Nanobody variants against an actinomycete acyl carrier protein

The surface covered on this acyl carrier protein from Actinomycetes has two parts: a largely helical hydrophobic patch, and an acidic stretch running from a helix into a loop. The binder is a 125-residue nanobody, numbered sequentially along its chain, not by an antibody scheme. All structures and binding outcomes are computed predictions, and none is measured.

Target: MSPSPVVRTDAAGIADWLHGRIAAFADLAPDSFTDEARFTDLGFTSVYALVLCGEIEDTFGIEVEPNMIWDYPTVRELAAALAELP

Starting binder: EVQLQASGGGFVQPGGSLRLSCAASGYTDGIRQIGWFRQAPGKEREFVSAIRTRGRTRTYYADSVKGRFTISRDNSKNTVYLQMNSLRAEDTATYYCAPITAETARRLGLDFDYWGQGTQVTVSS

Folding the sequences together gives this model.
């Protein structure tokens, strides 16, 4: 049996992590945008979508394709979608 | 520090093929993905393809090259390849390879020495 997880994989935990990564990428204060902000309004590019997919996989073990970033284009939506994956 | 060197460009007729190489010296565990980018004169640099360099092999392609280009890696040689088939005039560009990182994402639209030299691909009849 593995030990208790350190990082939450529910929607709230994923959202908190995503919010922090995106704030760091966009050089934004964490409280300057909400989880409802659209990624395109935060300066996302297709290359950053690839970066984020890799970070998600490394952190949560969840395989994501870049089109998922565009299909769920806010922190709230993406976190909810990732939480539903097996 | 990792250094990436793109090579293998050349002159080719439409419909032809070329294979580009991206050789790493000092390749490290810190690089998750390597990507190919291109810039034609007067245009912004654009993403072409990427491959994961560790773990399971995953590949990604811009829509404009899907089905024509194939990215691959040879970890024994610390080299990533881009096989370019069915080349078109609009594929004419300088091609660059770089790690896929937040810095690369921020600098994609910027025109300065971050990208280094590339390798020229010219598709002309």
């Amino acid at each position: 049996m593995s030990p208790s997880p350190v990082v939450r994989t529910d929607a709230a935990g994923i959202a908190d992590w995503l919010h922090g990564r995106i704030a760091a990428f966009a050089d934004l204060a964490p409280d300057s945008f909400t989880d409802e902000a659209r990624f395109t309004d935060l300066g996302f590019t297709s290359v950053y979508a690839l970066v984020l997919c890799g970070e998600i996989e490394d952190t949560f073990g969840i395989e994501v394709e870049p089109n998922m970033i565009w299909d769920y284009p806010t922190v709230r939506e993406l976190a909810a979608a990732l939480a539903e994956l097996p | 520090e990792v250094q990436l060197q793109a090579s293998g460009g050349g002159f080719v007729q439409p419909g032809g093929s070329l294979r580009l190489s991206c050789a790493a010296s000092g390749y490290t565990d810190g690089i998750r993905q390597i990507g190919w980018f291109r810039q034609a004169p007067g245009k912004e640099r654009e993403f072409v393809s990427a491959i994961r360099t560790r773990g399971r092999t995953r590949t990604y392609y811009a829509d404009s090259v899907k089905g024509r280009f194939t990215i691959s890696r040879d970890n024994s040689k610390n080299t990533v390849y881009l096989q370019m088939n069915s080349l078109r005039a609009e594929d004419t560009a300088t091609y660059y390879c770089a790690p896929i990182t937040a810095e690369t994402a921020r600098r994609l639209g910027l025109d300065f020495d971050y990208w280094g030299q590339g390798t020229q691909v010219t598709v002309s009849s």

Initially, the binder's CDR3 and framework residues Phe47 and Tyr60 cover target Phe25, Val47, Tyr48, Leu50 and Pro66. Arginines in CDR1 and CDR2 pair with target Glu57, Asp58, Glu63 and Glu65. Each candidate is made from, and compared with, the best design so far, called the incumbent.

(1) Arg106Asp replaces a CDR3 arginine that rests on target Phe25 and hydrogen-bonds to its backbone. With this change in place, predicted binding falls. The candidate cannot be placed reliably on the target. A short carboxylate probably suits neither the aromatic ring nor the nearby backbone carbonyls.

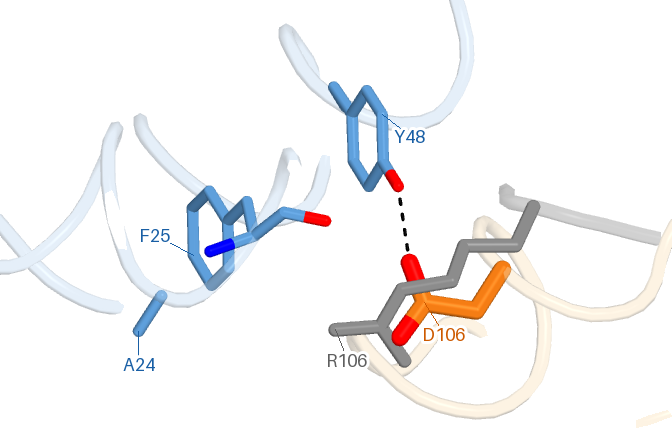
Arg106Asp near target Ala24, Phe25 and Tyr48, with the old side chain gray, the new one orange and target residues blue. These views use one predicted model apiece and draw its polar contacts as dashes; the text counts only contacts that most of the models share.

(2) Gln33Asn shortens a CDR1 residue that hydrogen-bonds to the backbone of target Leu50. In the model, the variant engages the target about as strongly as the incumbent, which stays. Asn33 makes no lasting contact, and binder Ala105 and Arg106 stop packing on target Phe25. A new hydrogen bond from binder Tyr60 to target Glu65 may compensate.

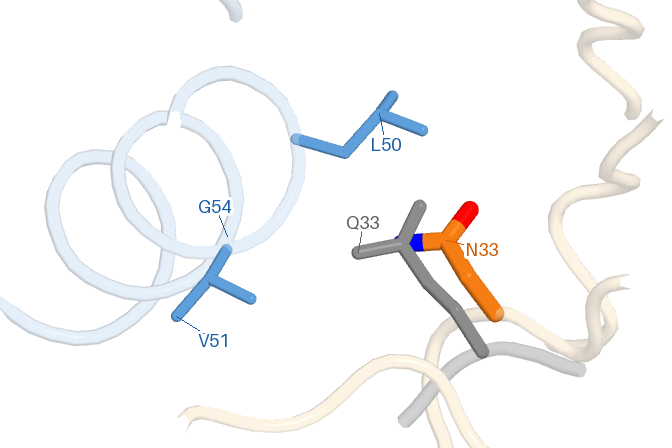
Gln33Asn beside target Leu50, Val51 and Gly54.

(3) Arg58Tyr removes a CDR2 arginine that forms salt bridges with target Glu63 and Glu65. The variant is predicted to bind about as strongly as the incumbent and is not kept. Tyr58 lies against Glu65 while binder Arg56 settles against Glu63, so packing may offset the lost charge pairing.

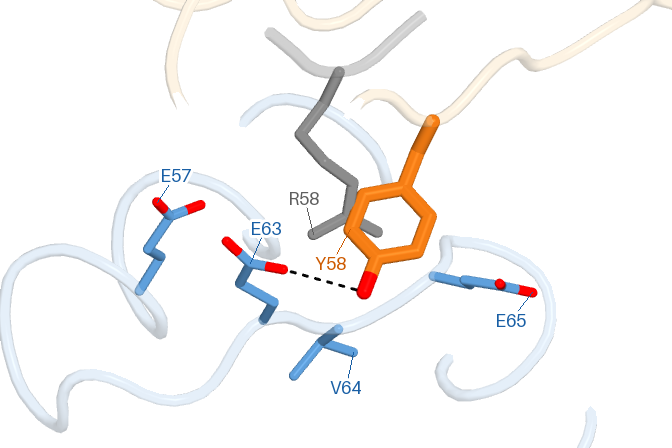
Arg58Tyr with target Glu57, Glu63, Val64 and Glu65.

(4) Ala50Phe/Ile100Trp enlarges two residues facing target Leu50: Ala50 in CDR2 grazes it, and Ile100 in CDR3 packs against it. When introduced together, the changes impair predicted binding. No dependable pose emerges. Two large rings may crowd the same spot, although neither can be blamed individually.

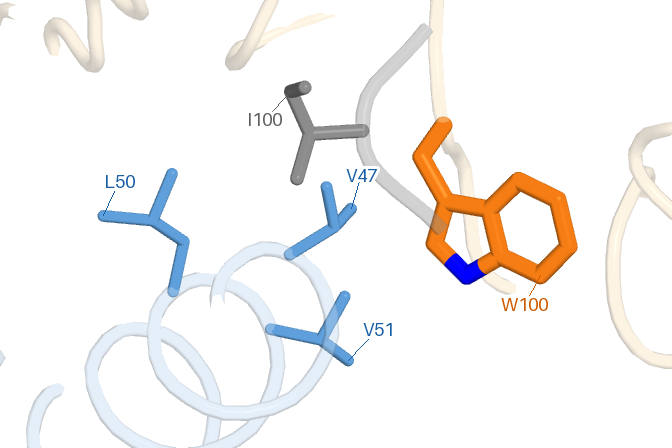
Ile100Trp near target Val47, Leu50 and Val51, with the variant laid onto the earlier design's pose.

(5) Gly30Ser/Arg32Lys alters CDR1, where Gly30 has no stable contact and Arg32 packs and forms a salt bridge with target Asp58. The pair seems to help predicted binding and becomes the incumbent. Ser30 stays clear of the target, Lys32 only brushes Asp58, and binder Ala105 and Arg106 no longer pack on target Phe25. The gain may be indirect: binder Arg54 packs on Asp58, binder Arg58 pairs with target Glu57, and binder Tyr60 hydrogen-bonds to target Glu65.

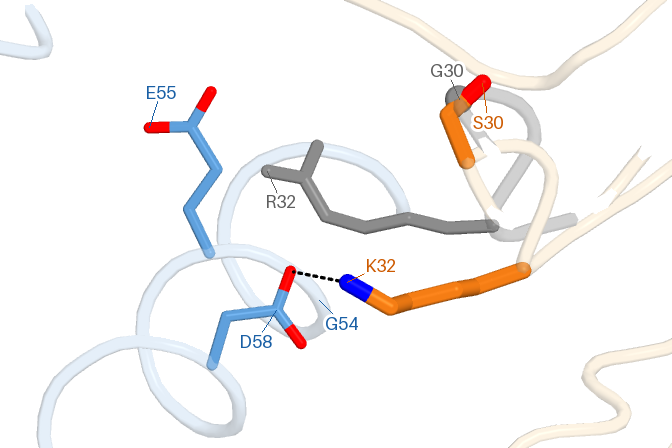
Gly30Ser/Arg32Lys near target Gly54, Glu55 and Asp58.

(6) Arg56Lys exchanges the CDR2 cation paired with target Glu63. Given this change, the variant is expected to fall short of the incumbent in binding. Lys56 keeps the salt bridge and packs on Glu63, but binder Arg54 loses its packing on target Asp58, and binder Tyr60 its bond to target Glu65. Charge alone appears insufficient, and arginine's broad guanidinium group may better support the surrounding contacts.

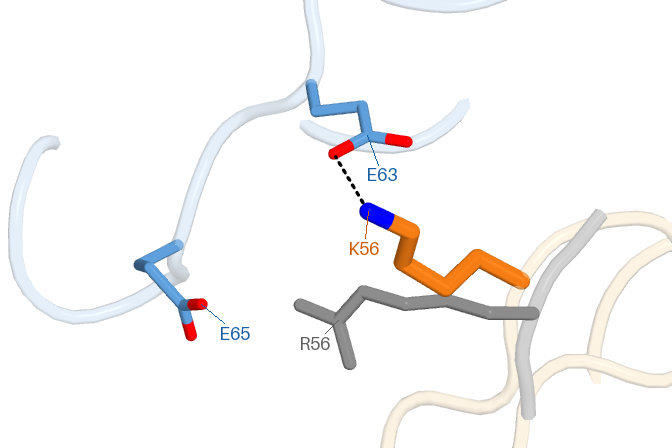
Arg56Lys beside target Glu63 and Glu65.

(7) Ala102Ile/Arg106Met changes two CDR3 residues: Ala102 packs on target Phe25, and Arg106 now only skims Phe25 and neighboring Ala24. With both in place, computed binding drops. Ile102 still meets Phe25, while Met106 just reaches target Tyr48. The extra bulk finds no new packing partner, and losing a positive charge may be costly against an acidic target.

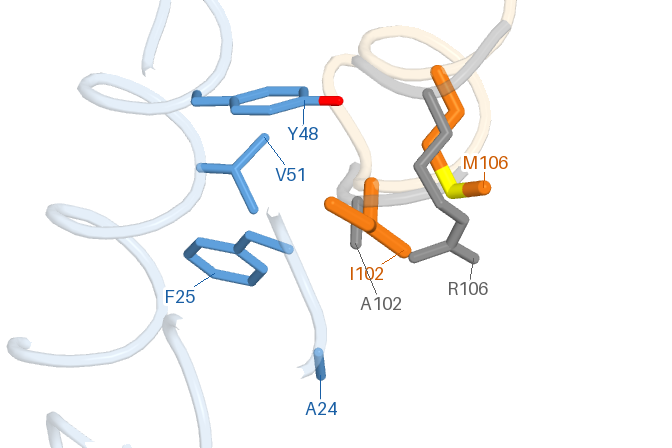
Ala102Ile/Arg106Met among target Ala24, Phe25, Tyr48 and Val51.

(8) Gln33Met/Ala102Leu replaces the glutamine bonded to the backbone of target Leu50 and the alanine on target Phe25. The modeled variant engages the target less strongly than the incumbent. Met33 hardly meets Leu50. Leu102 packs on target Phe25 and Tyr48, and binder Arg106 gains contacts nearby, but binder Phe47 leaves target Val47 and binder Arg54 leaves target Asp58. Local gains seem to come at the expense of the wider fit.

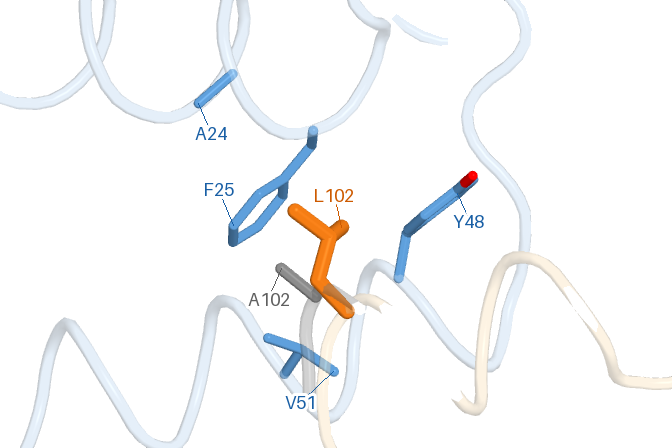
Ala102Leu with target Ala24, Phe25, Tyr48 and Val51.

(9) Ile100Leu reshapes the CDR3 side chain lying on target Leu50 and Val51. This variant is predicted to bind more strongly than the incumbent and replaces it. Leu100 keeps both partners, and binder Ala105 and Arg106 return to target Phe25 as binder Ala102 moves off it. Shifting the side chain's branch point plausibly lets the loop seat better on the hydrophobic patch.

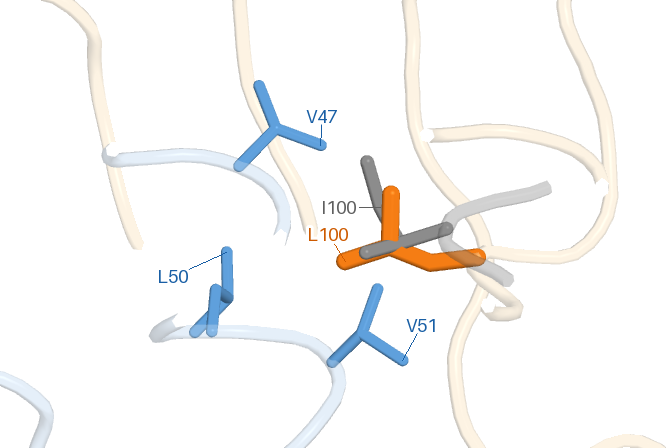
Ile100Leu against target Val47, Leu50 and Val51.

(10) Arg58Tyr/Ala102Leu replaces an arginine now paired with target Glu57 and Glu63, and an alanine lightly touching target Phe25, Tyr48, Val51 and Glu55. Introduced into this binder, the pair weakens predicted binding. Tyr58 hydrogen-bonds to Glu63 and packs on target Glu65, but binder Tyr60 loses its bond there. Leu102 contacts Phe25 while binder Ala105 withdraws from it. The lost salt bridges may matter, despite a new one between binder Lys32 and target Asp58.

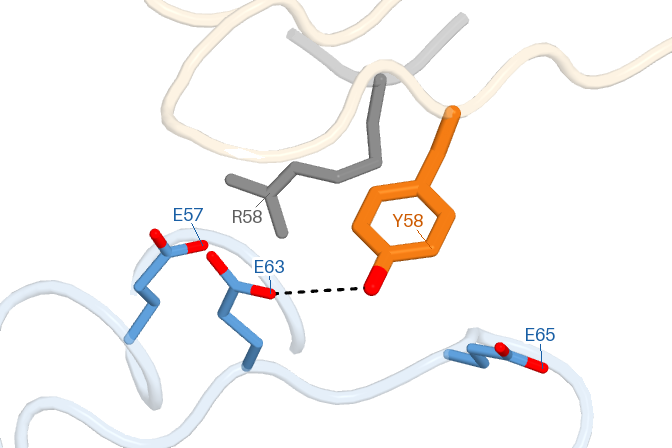
Arg58Tyr near target Glu57, Glu63 and Glu65.

(11) Arg52Ser/Arg106Leu removes two arginines. Arg52 in CDR2 packs on target Gly54 and pairs with target Glu57, while Arg106 rests on target Phe25. The combination seems to hurt predicted binding severely. Leu106 retains Phe25, but Ser52 has no persistent contact, and binder Arg54 comes off Glu57 as binder Arg56 and Arg58 engage it. Disrupted charge pairing is a plausible cause, though the two changes are not separated.

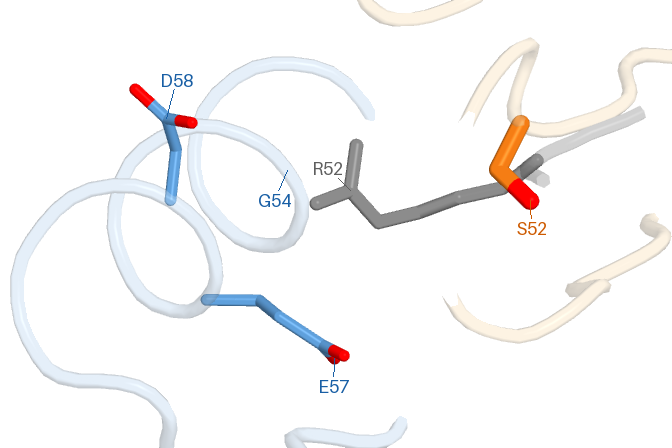
Arg52Ser near target Gly54, Glu57 and Asp58.

(12) Phe112Asp changes a CDR3 residue with no regular target contact. Given this change, the variant is expected to surpass the incumbent in binding, and it is carried forward. Asp112 also stays off the target. The contacts do not explain the gain, though an effect on loop shape is possible.

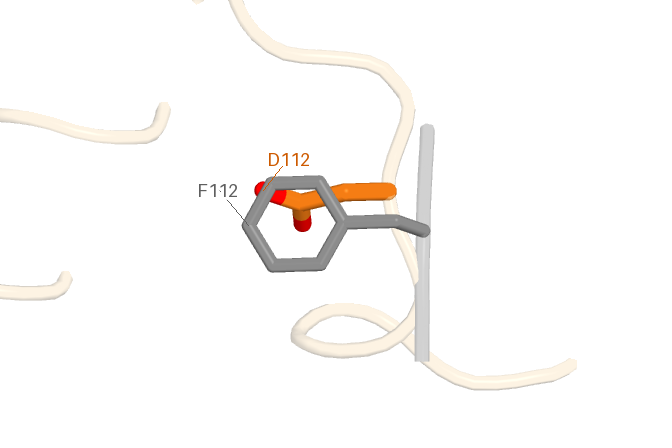
Phe112Asp, with no target residue close enough to be drawn.

(13) Ala50Gly/Arg56Asn trims the alanine grazing target Leu50 and the arginine now bridging target Glu63 and Glu65. With these changes in place, predicted binding falls sharply. Gly50 loses contact, Asn56 scarcely reaches Glu63, and binder Arg54 and Tyr60 give up interactions with the acidic stretch. A short, neutral residue at 56 probably cannot hold the target loop, although the glycine may also contribute.

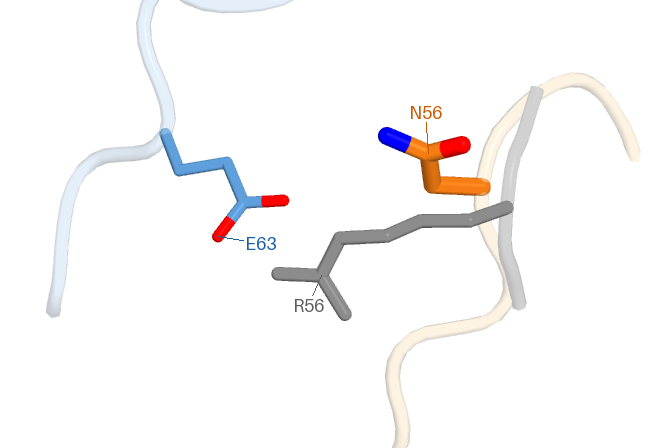
Arg56Asn near target Glu63, with the old binder laid onto the new pose.

(14) Arg54Gly removes a CDR2 side chain that packs on target Glu57, hydrogen-bonds to its backbone and pairs with target Asp58. In the prediction, the variant engages the target about as strongly as the incumbent, which is retained. The new glycine holds no contact. These interactions appear dispensable, perhaps because binder Arg52 serves the same acidic residues.

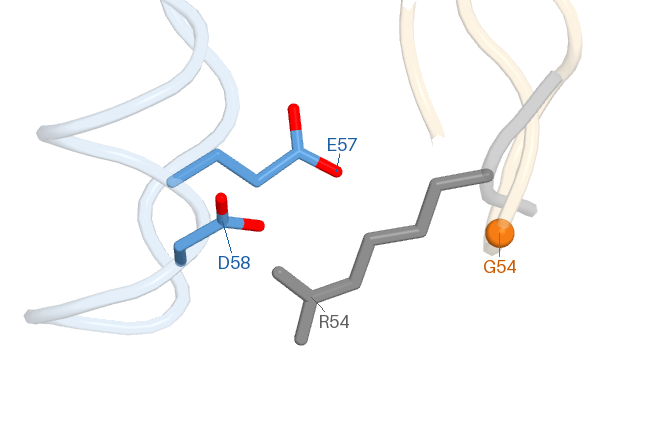
Arg54Gly beside target Glu57 and Asp58.

(15) Arg58Tyr is tested alone on the current incumbent, where the arginine pairs with target Glu57 and Glu63 and packs on the latter. The variant is predicted to bind less strongly. Tyr58 makes only glancing contact with either, and binder Tyr60 loses its hydrogen bond to target Glu65. Unlike in candidate 3, no new packing offsets the loss, which may explain the different outcome.

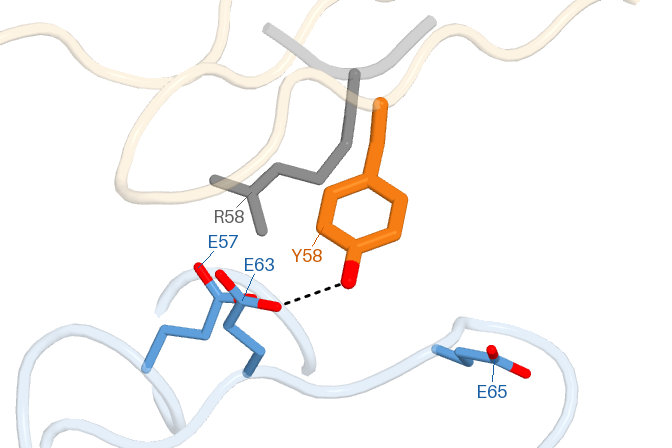
Arg58Tyr with target Glu57, Glu63 and Glu65.

(16) Arg52His/Arg106Ala replaces Arg52, which packs on target Gly54 and Glu57 and pairs with Glu57 and Asp58, and Arg106, which lies on target Phe25. When introduced, the pair greatly impairs predicted binding. His52 merely brushes Gly54 and Glu57, Ala106 grazes target Tyr48, and binder Ala102 replaces Ala105 on Phe25. Shorter, largely uncharged side chains probably weaken both parts of the interface at once.

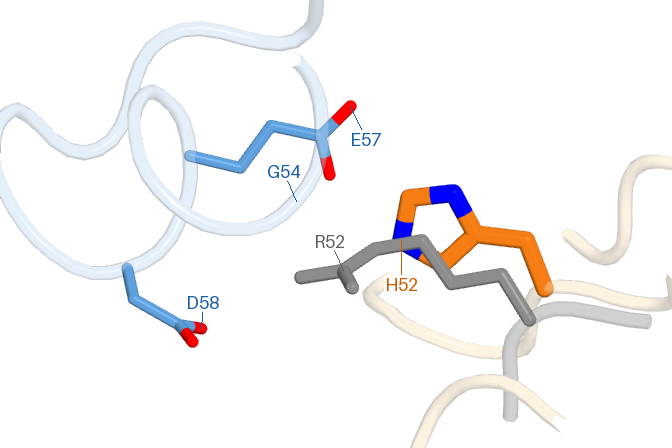
Arg52His near target Gly54, Glu57 and Asp58.

(17) Asp29Glu/Gln33Arg alters CDR1, where Asp29 has no consistent contact and Gln33 bonds to the backbone of target Leu50. The pair seems to strengthen predicted binding and becomes the incumbent. Glu29 remains off the target. Arg33 packs on target Gly54, hydrogen-bonds to its backbone and pairs with target Glu57 and Asp58, while binder Arg52 trades Asp58 for target Glu63. Glycine's lack of a side chain plausibly lets a long cation lie along the helix, although Arg33 is not tested alone.

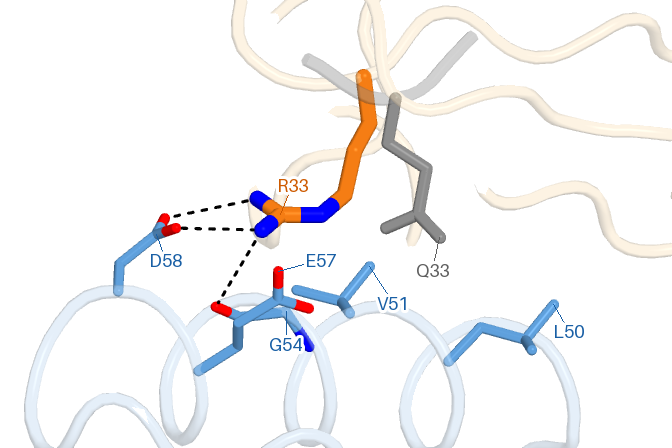
Gln33Arg with target Leu50, Val51, Gly54, Glu57 and Asp58.

(18) Arg52His/Leu100Phe replaces the arginine paired with target Glu57 and Glu63 and the leucine on target Val51. Given these changes, the variant is expected to roughly equal the incumbent in binding, and it is not adopted. His52 only skims Glu57, which also loses its salt bridge with binder Arg33. Phe100 spreads across target Val47, Leu50 and Val51, though binder Phe37 leaves Val47, and binder Lys32 pairs with target Asp58. The new contacts may balance the lost ones.

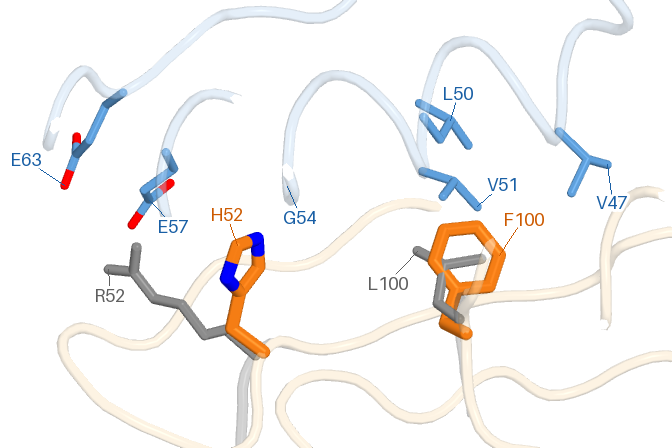
Arg52His/Leu100Phe with target Val47, Leu50, Val51, Gly54, Glu57 and Glu63.

The best design overall is candidate 17, carrying Asp29Glu/Gly30Ser/Arg32Lys/Gln33Arg/Ile100Leu/Phe112Asp. Its interface is modeled with confidence, and it is predicted to bind far better than the starting binder.

Final binder: EVQLQASGGGFVQPGGSLRLSCAASGYTESIKRIGWFRQAPGKEREFVSAIRTRGRTRTYYADSVKGRFTISRDNSKNTVYLQMNSLRAEDTATYYCAPLTAETARRLGLDDDYWGQGTQVTVSS

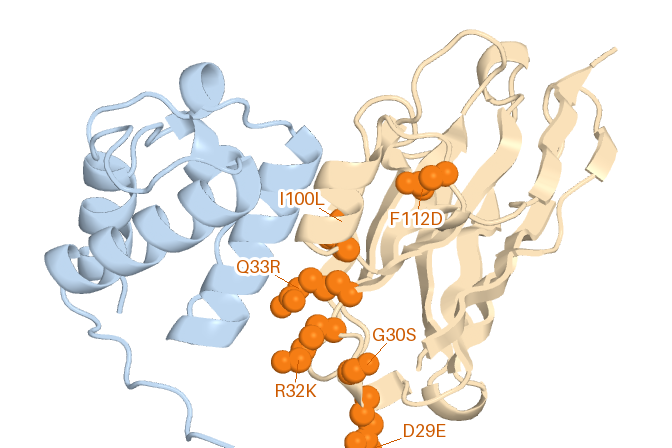
The final complex, with the target pale blue, the binder pale orange and side chains that differ from the start as orange spheres.

The predictions favor long, positively charged side chains facing target Glu57, Asp58, Glu63 and Glu65, supplied by binder arginines 33, 52, 56 and 58. Even lysine falls short at 56, whereas the value of arginine at 52 and 58 seems to depend on context, and Arg54 appears optional.

On the hydrophobic side, they favor binder Leu100 on target Val51, with binder Phe37, Phe47 and Leu108 around target Val47, and binder Phe47 and Tyr60 on target Leu50. Binder Ala105 and Arg106 cover target Phe25. Away from the interface, aspartate is preferred to phenylalanine at 112, for reasons that remain unclear.

The predictions disfavor aspartate at binder position 106, large rings at 50 and 100 together, and removing Arg52 and Arg106 together. Every candidate that replaces Arg106 or enlarges Ala102 fares worse, although most carry a second change that may share the blame.